The target was a DUF2007 domain-containing protein from Roseibacillus, and the sequence used may represent just one domain. Its binding site combined an N-terminal strand, nearby loops and a helical face bearing both hydrophobic and charged side chains. The binder was a 125-residue nanobody.

Target sequence: MKELFRHHDHAKVGLLESILTEAGIEIFLRNRNLTMSGLSEIPIPEFYPAICVVNEEDEERALQIVSTFLEDEKRPLGEDWTCPSCKESVPDSMSECWNCQTAAEPVG

Starting nanobody: QVQLVESGGGSVQAGGSLRLSCVASGDISYILLMGWFRQAPGKEREGVAALSTYSGSTYYADSVKGRFTVSLDNAKNTVYLQMNSLKPEDTALYYCAASEFYLPGSLKPSLWDYWGQGTQVTVSA

This is the structural model for those sequences.
Amino acid sequence: MKELFRHHDHAKVGLLESILTEAGIEIFLRNRNLTMSGLSEIPIPEFYPAICVVNEEDEERALQIVSTFLEDEKRPLGEDWTCPSCKESVPDSMSECWNCQTAAEPVG
Amino acid sequence: QVQLVESGGGSVQAGGSLRLSCVASGDISYILLMGWFRQAPGKEREGVAALSTYSGSTYYADSVKGRFTVSLDNAKNTVYLQMNSLKPEDTALYYCAASEFYLPGSLKPSLWDYWGQGTQVTVSA
Repeated sequence: MKELFRHHDHAKVGLLESILTEAGIEIFLRNRNLTMSGLSEIPIPEFYPAICVVNEEDEERALQIVSTFLEDEKRPLGEDWTCPSCKESVPDSMSECWNCQTAAEPVG
Repeated sequence: QVQLVESGGGSVQAGGSLRLSCVASGDISYILLMGWFRQAPGKEREGVAALSTYSGSTYYADSVKGRFTVSLDNAKNTVYLQMNSLKPEDTALYYCAASEFYLPGSLKPSLWDYWGQGTQVTVSA
């Protein structure tokens, strides 16, 4: 069992736990009890919540999933996009047009 | 916030050695990773070495394994890169970087939070 991700932000670690579990990756969360007690907010790294990957064959895929999540977080909140089909203004948070369900074009 | 200042770059002949230093200052209590990246002209920035400030674990790009050593002096908040057996291919602008999360073996530049200005290393044939 190998430690994959450690961060003082317990909400982020919990979200990544959910994402990894949904992808079918077996994980173990260290310091879950400290997170529930609030001790993980102390700036001592040993108390931070940490995700461990149970199966070694999942390590590379799990790393890619976490990396993609972290890269997406760093992307600035985008501007509204224009639907290529119906020309409506669509909020950045939507991956499909609210008016016609056309998917957002890749930014390229 | 977090500031990173590199030093120790210079010119050296192939087979020589250099030691880079990076001093971290500011709000560094949450830093879990420190490392070194490099960028040669016309190439993408690539990871060289990383060190967990928490566990002391180190990670190296295959191209530098056995030649480069990353180390940390916690008392000085300084990470070092000892570069031995230098090759012309090591010529690049070397950057110090830091991150508030731990992610093993990740040398992908887009994941790292804080960056220095860089120090030039030039290796002549």

All structures and binding effects described here were computed, and would need to be confirmed by experiment. Residues are numbered sequentially along each chain, not by an antibody scheme, and every mutation is in the binder.

At the outset, the binder's CDR3 loop lay along target residues Lys2 to His7 and reached the helix running through Leu63 to Lys74. CDR1 and CDR2 met the region around target Arg6, Pro45 and Tyr48. Each variant was built on, and compared with, the best design so far, called the working design.

## Variant 1 (CDR3)

The mutation p.Ser106Asn outperformed the starting nanobody in silico and became the working design. Neither serine nor asparagine touched the target consistently, and binder Leu103 lost its contact with target Leu4. The contacts did not explain the gain.

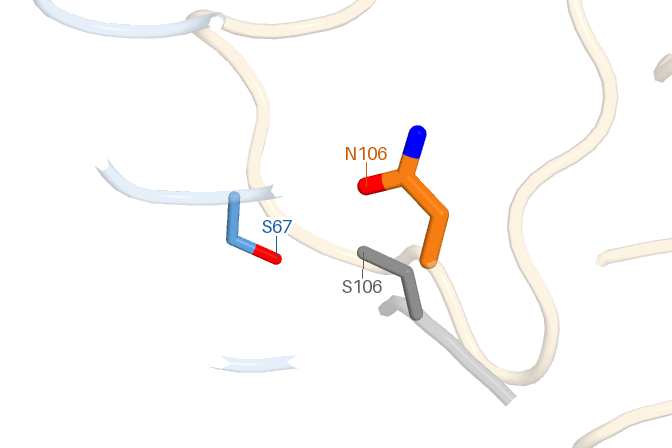
The p.Ser106Asn site near target Ser67, with the old side chain gray, the new one orange and the target blue. In every panel, a dashed line is a polar contact in that particular model; the text goes by what most predictions agree on, which may be fewer bonds.

## Variant 2 (CDR2 and CDR3)

The combination p.Tyr54Gly + p.Ser55Asp + p.Phe101Asp was predicted to be advantageous, and all three mutations were carried forward. Glycine gave up the tyrosine's packing against target Arg6, Pro45 and Glu46, while position 55 had no steady contact before or after.

Phe101 had rested against target Phe5, His7 and Leu70. Aspartate still touched Phe5 and Leu70, but also hydrogen-bonded to His7 and formed salt bridges with Lys12 and Lys74, despite the like charge of nearby Glu73. A carboxylate between lysines offered a plausible source of the gain, although this variant alone could not apportion credit.

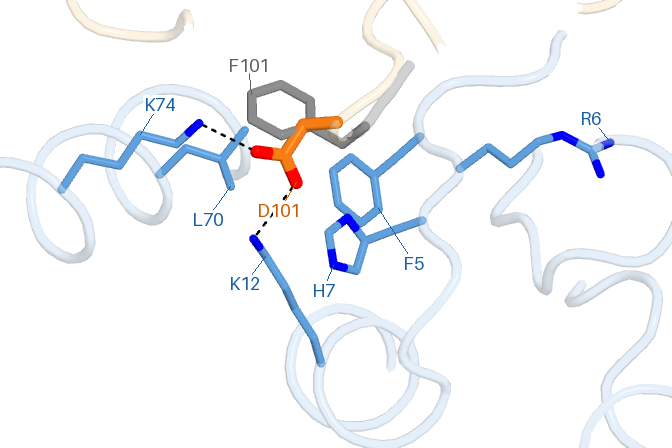
The p.Phe101Asp site with target Phe5, His7, Lys12 and Lys74, the old binder laid onto the new pose.

## Variant 3 (CDR3)

With p.Asp101Tyr, the nanobody underperformed the working design in silico by a wide margin. The ring lay against target Phe5, His7 and Leu70, but the salt bridges and the hydrogen bond to His7 vanished, as did binder Glu100's backbone bond to that histidine. Aromatic packing apparently could not replace these polar interactions.

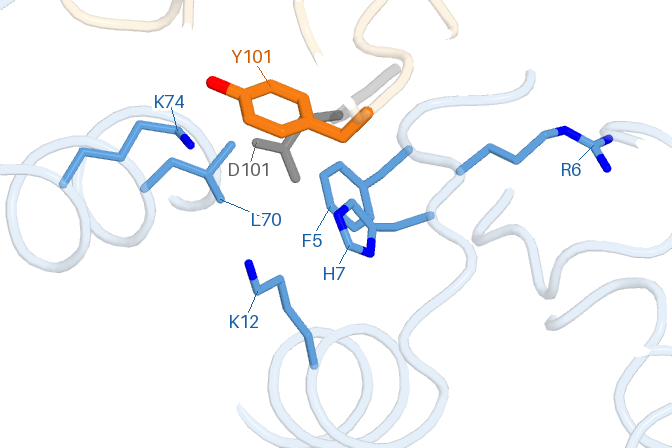
The p.Asp101Tyr site among target Phe5, His7, Lys12, Leu70 and Lys74.

## Variant 4 (CDR3)

The mutation p.Lys108His was predicted to be harmless but brought no gain, so lysine stayed. Lys108 only grazed target Glu71 in the working design, and histidine made no lasting contact. There seemed to have been little to lose.

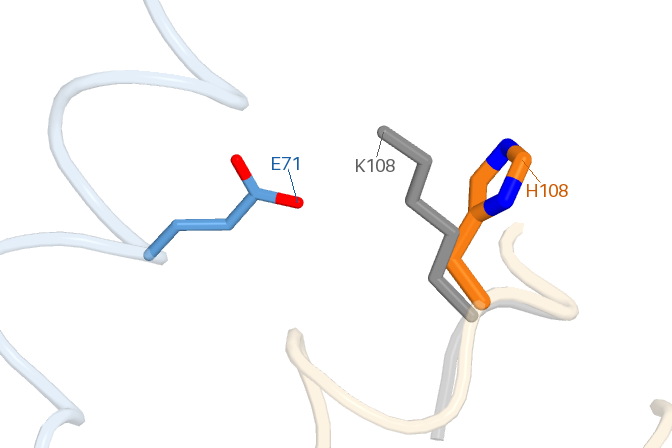
The p.Lys108His site beside target Glu71.

## Variant 5 (CDR3)

For p.Asp101Glu, the predicted effect was severely damaging. The variant could not be placed on the target with confidence, so no new contacts could be read. Glutamate keeps the charge but adds a methylene group, suggesting that the site between target His7, Lys12 and Lys74 was sensitive to length.

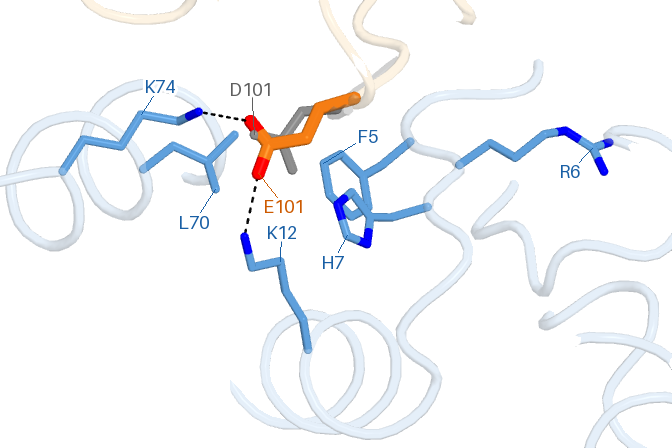
The p.Asp101Glu site with target His7, Lys12 and Lys74.

## Variant 6 (CDR2 and CDR3)

Together, p.Gly54Tyr + p.Asp101Glu + p.Lys108Arg were predicted to be very harmful. Tyr54 regained target Arg6, Pro45 and Glu46, Arg108 paired with Glu71, and Glu101 reached both lysines. However, the hydrogen bonds from binder positions 100 and 101 to target His7 were lost, along with one from binder Ser29 to target Tyr48.

Added contacts therefore did not ensure a better prediction. Glutamate was a likely contributor, given its result alone, but the other mutations could not be cleared.

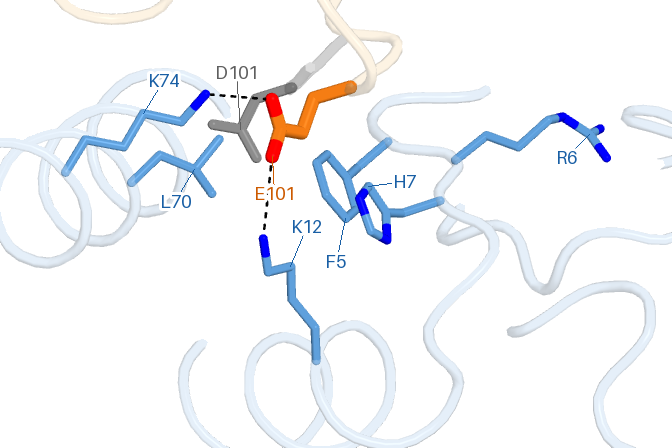
The p.Asp101Glu site in the triple variant, with target His7, Lys12 and Lys74.

## Variant 7 (CDR2 and CDR3)

The set p.Gly54Tyr + p.Ser99Ala + p.Asn106Ser greatly underperformed in silico. Tyr54 again hydrogen-bonded to target Arg6 and touched Pro45 and Glu46, while positions 99 and 106 stayed out of steady contact. As in the previous variant, the tyrosine's return coincided with loss of the bond between binder Ser29 and target Tyr48. The ring may have shifted the neighboring loop, but the favorable mutation at 106 had also been undone, leaving the cause unresolved.

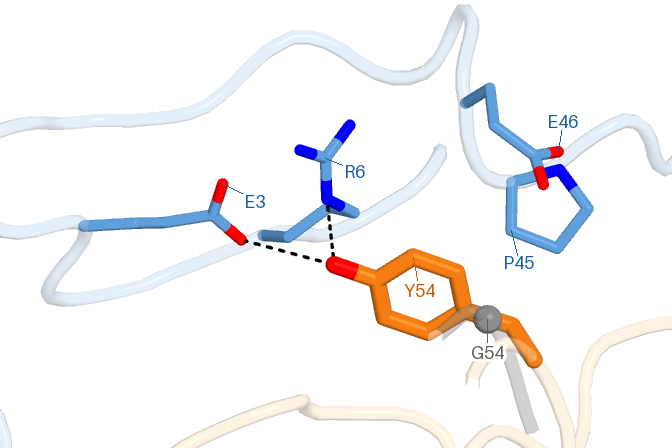
The p.Gly54Tyr site with target Arg6, Pro45 and Glu46.

## Variant 8 (CDR1)

On its own, p.Leu32Trp was predicted to be highly damaging. Leucine had nestled against target Arg6, Pro45 and Tyr48, whereas the tryptophan variant yielded no reliable binding arrangement. The indole was probably too bulky for that space.

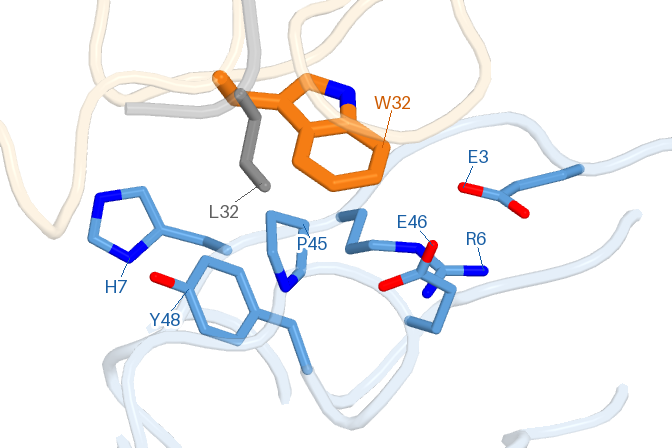
The p.Leu32Trp site with target Arg6, Pro45 and Tyr48.

## Variant 9 (CDR3)

The variant carrying p.Leu111Phe underperformed heavily in silico. Phenylalanine kept leucine's contacts with target Leu70 and Glu71 and added Ser67. Elsewhere, binder Asp101, Leu103 and Pro104 lost touch with target Leu70, Phe5 and Lys2, respectively. The rigid ring may have nudged CDR3 out of its seat, although some of these contacts also lapsed in more successful designs.

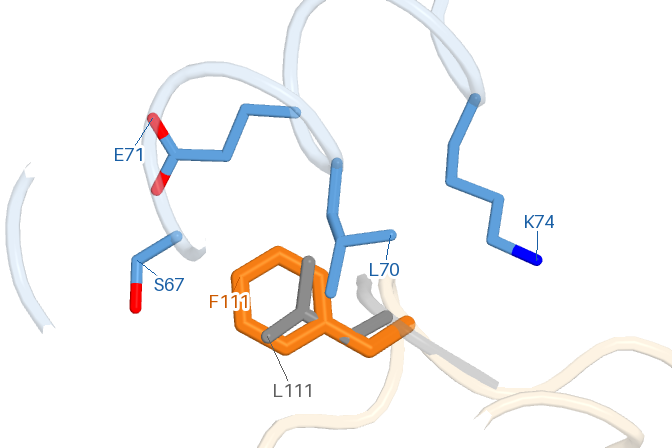
The p.Leu111Phe site with target Ser67, Leu70, Glu71 and Lys74.

## Variant 10 (CDR1 and CDR3)

A strongly harmful effect was predicted for p.Leu32Pro + p.Ser99Lys + p.Ser110Tyr. No dependable model of the complex emerged. Proline could have distorted the backbone where Leu32 packed, lysine added positive charge near a lysine-bearing site, and tyrosine replaced a serine that hydrogen-bonded to target Glu71. Any of these might have been responsible.

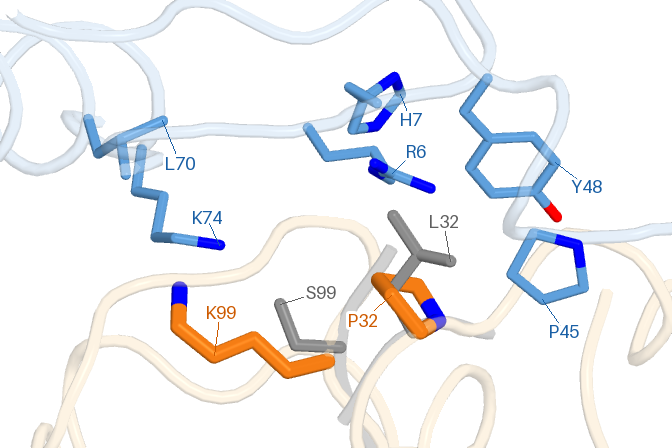
The p.Leu32Pro and p.Ser99Lys sites with target Arg6, Pro45, Tyr48 and Lys74.

## Variant 11 (CDR3)

The mutation p.Asp101Ser was predicted to be damaging, though less so than tyrosine or glutamate at this position. Serine retained only the contact with target Phe5, forming neither the salt bridges nor the bond to His7. A small polar side chain apparently fitted but could not do the carboxylate's work.

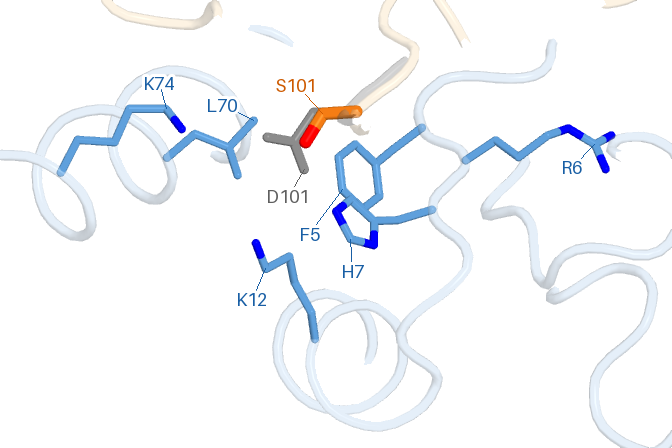
The p.Asp101Ser site with target Phe5, His7, Lys12 and Lys74.

## Variant 12 (CDR3)

The reversion p.Asp101Phe markedly underperformed in silico. The original packing against target Phe5, His7 and Leu70 returned, at the expense of aspartate's hydrogen bond and salt bridges. Because this reversed just one mutation from variant 2, it supported Asp101 as a major contributor to that predicted gain.

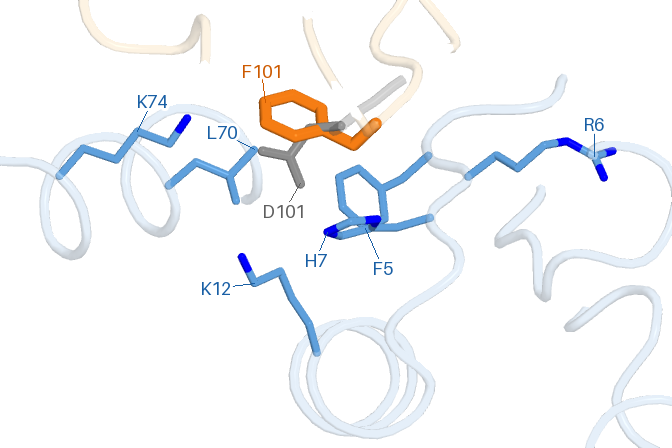
The p.Asp101Phe site with target Phe5, His7, Lys12, Leu70 and Lys74.

## Variant 13 (CDR3)

For p.Tyr102Asp, the prediction was harmful. The backbone hydrogen bond to target Arg6 survived, as did packing against that residue. However, a ring that had lain against target Glu3 was replaced by a negative charge close to it. Repulsion and lost packing probably both contributed, so the acid favored at 101 did not suit the next position along.

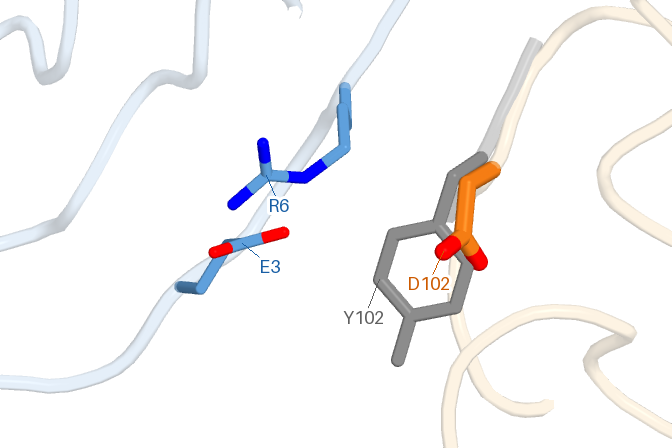
The p.Tyr102Asp site with target Glu3 and Arg6.

## Variant 14 (CDR3)

The mutation p.Pro104Ile was predicted to be helpful and entered the working design. Isoleucine kept proline's contacts with target Lys2 and Leu4 and added a backbone hydrogen bond to Leu4. Binder Tyr102 and Leu103 also settled against Leu4, although Leu103 left Phe5 and Leu70.

Proline has no backbone amide hydrogen to donate. Replacing it probably let CDR3 extend its pairing with the target strand.

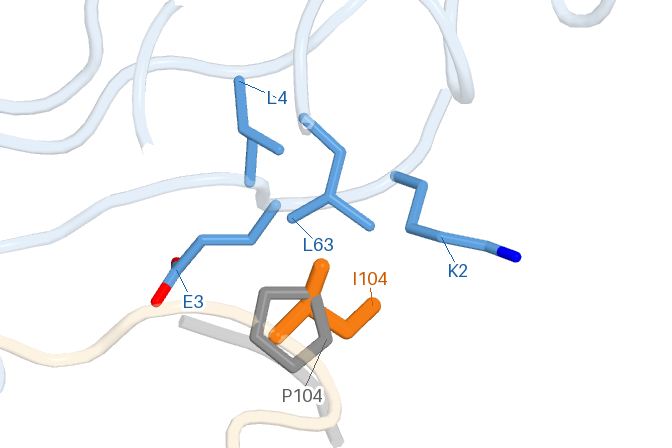
The p.Pro104Ile site with target Lys2, Leu4 and Leu63.

## Variant 15 (CDR1)

The mutation p.Tyr30Thr was predicted to be tolerated, without improvement, and was not retained. Threonine still touched target His8 but no longer reached Tyr48, while binder Gln39 gained a hydrogen bond to target Trp98. The ring at position 30 seemed dispensable.

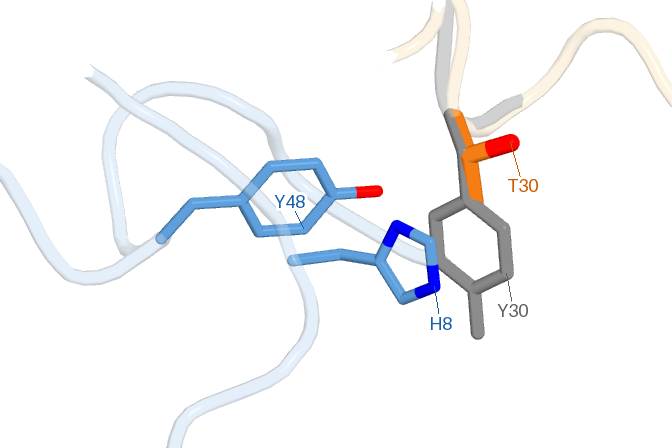
The p.Tyr30Thr site with target His8 and Tyr48, the old binder laid onto the new pose.

## Variant 16 (CDR1 and CDR3)

In silico, p.Tyr30Val + p.Asp101His + p.Tyr102Phe underperformed substantially. Val30 lost target His8 and only brushed Pro43 and Tyr48, whereas Phe102 reproduced the tyrosine's contacts. His101 lay against target Phe5, His7 and Leu70 without salt bridges or a hydrogen bond. The earlier results made loss of aspartate the likeliest cause, although it was not isolated here.

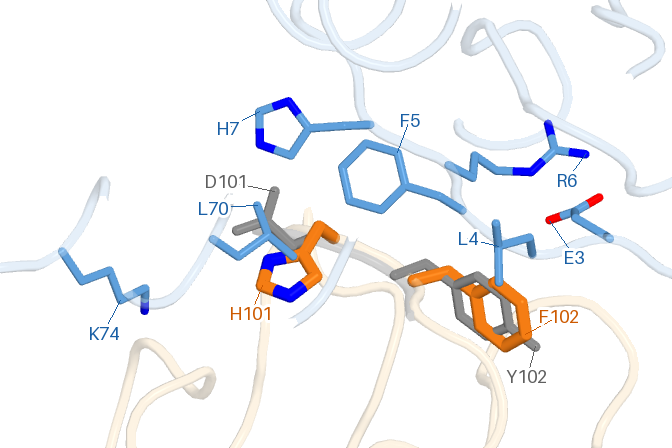
The p.Asp101His and p.Tyr102Phe sites with target Glu3, Phe5, Arg6, His7 and Lys74.

## Variant 17 (CDR3)

With p.Ile104Met, the predicted effect was neutral, and isoleucine remained. Methionine preserved both the packing against target Lys2 and Leu4 and the backbone bond to Leu4. This fitted the idea that an available backbone amide mattered more than the exact shape of the hydrophobic side chain.

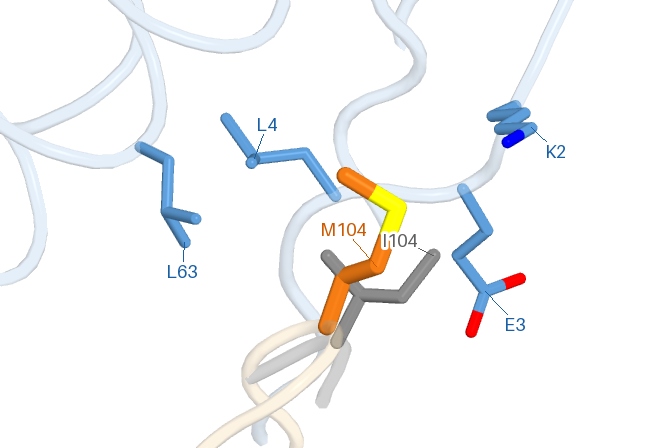
The p.Ile104Met site with target Lys2, Leu4 and Leu63.

## Variant 18 (CDR1)

The mutation p.Ser29Asp was predicted to be harmless, with no advantage, so serine was kept. Both residues rested against target Pro43. The added charge found no partner and apparently caused no conflict.

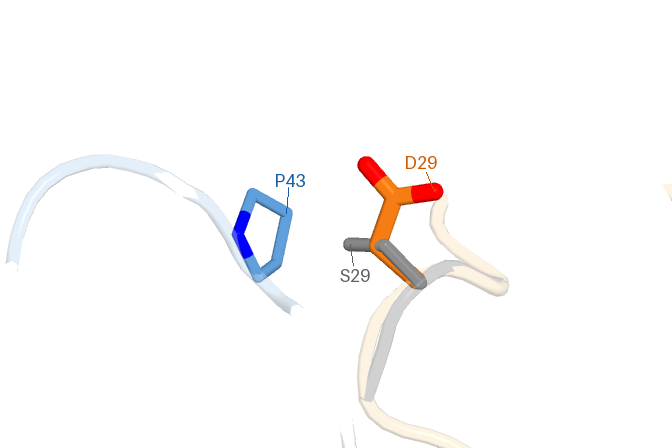
The p.Ser29Asp site beside target Pro43, the old binder laid onto the new pose.

## Variant 19 (CDR3)

The combination p.Ser99Tyr + p.Glu100Leu + p.Leu103Tyr was predicted to be severely damaging. Its position on the target was too uncertain for contacts to be assigned. Previously, Ser99 had skimmed target Lys74, the Glu100 backbone had bonded to His7, and Leu103 had packed against Leu4, Leu63 and Val66. Extra bulk on both sides of Asp101 may have disrupted the loop, but no single mutation could be blamed.

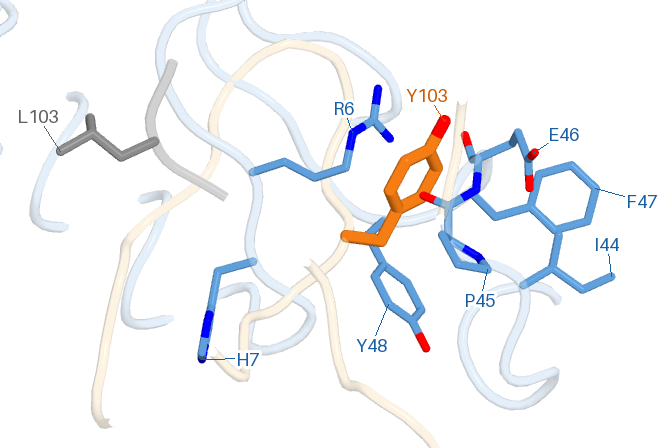
The p.Leu103Tyr site with target Arg6, His7, Pro45 and Tyr48, the variant laid onto the earlier design's pose.

## The resulting design

The best design overall was variant 14, carrying p.Tyr54Gly + p.Ser55Asp + p.Phe101Asp + p.Pro104Ile + p.Ser106Asn. It far outperformed the starting nanobody in silico, and its interface was predicted with confidence.

Final nanobody: QVQLVESGGGSVQAGGSLRLSCVASGDISYILLMGWFRQAPGKEREGVAALSTGDGSTYYADSVKGRFTVSLDNAKNTVYLQMNSLKPEDTALYYCAASEDYLIGNLKPSLWDYWGQGTQVTVSA

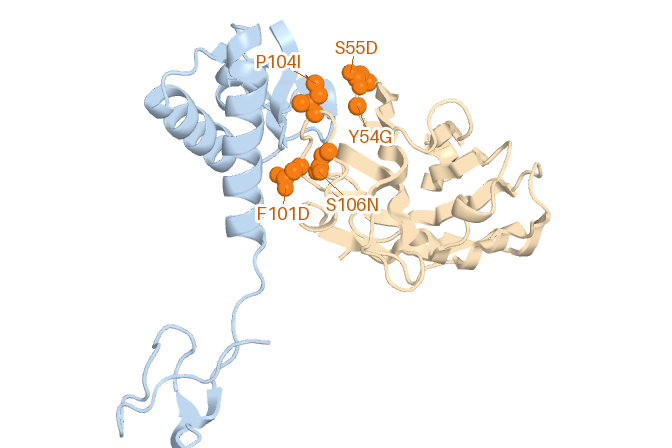
The whole final complex, with the target pale blue, the binder pale orange and side chains that differ from the start as orange spheres.

## What the target asks of a binder

The predictions favored an interface carried mainly by CDR3. Its clearest requirement was aspartate at 101, short and negatively charged, meeting target His7, Lys12 and Lys74. Beside it, they favored an aromatic residue at 102 and a hydrophobic residue with a free backbone amide at 104, such as isoleucine or methionine. These positions paired through their backbones with target Arg6 and Leu4.

Leucine was preferred over larger rings at binder positions 32 and 111, and Leu103 covered the target's Leu4, Leu63 and Val66 patch. Binder Lys108, Ser110 and Asp113 supplied polar contacts to target Glu71 and Lys74, although Lys108 appeared replaceable, as did Ser29 and Tyr30. Asn106 was favored for reasons the contacts did not reveal, and Gly54 and Asp55 were never tested alone.

The predictions argued against longer, neutral or aromatic replacements at 101, an acid facing target Glu3 from 102, proline at 104, and added bulk at 32 or 111.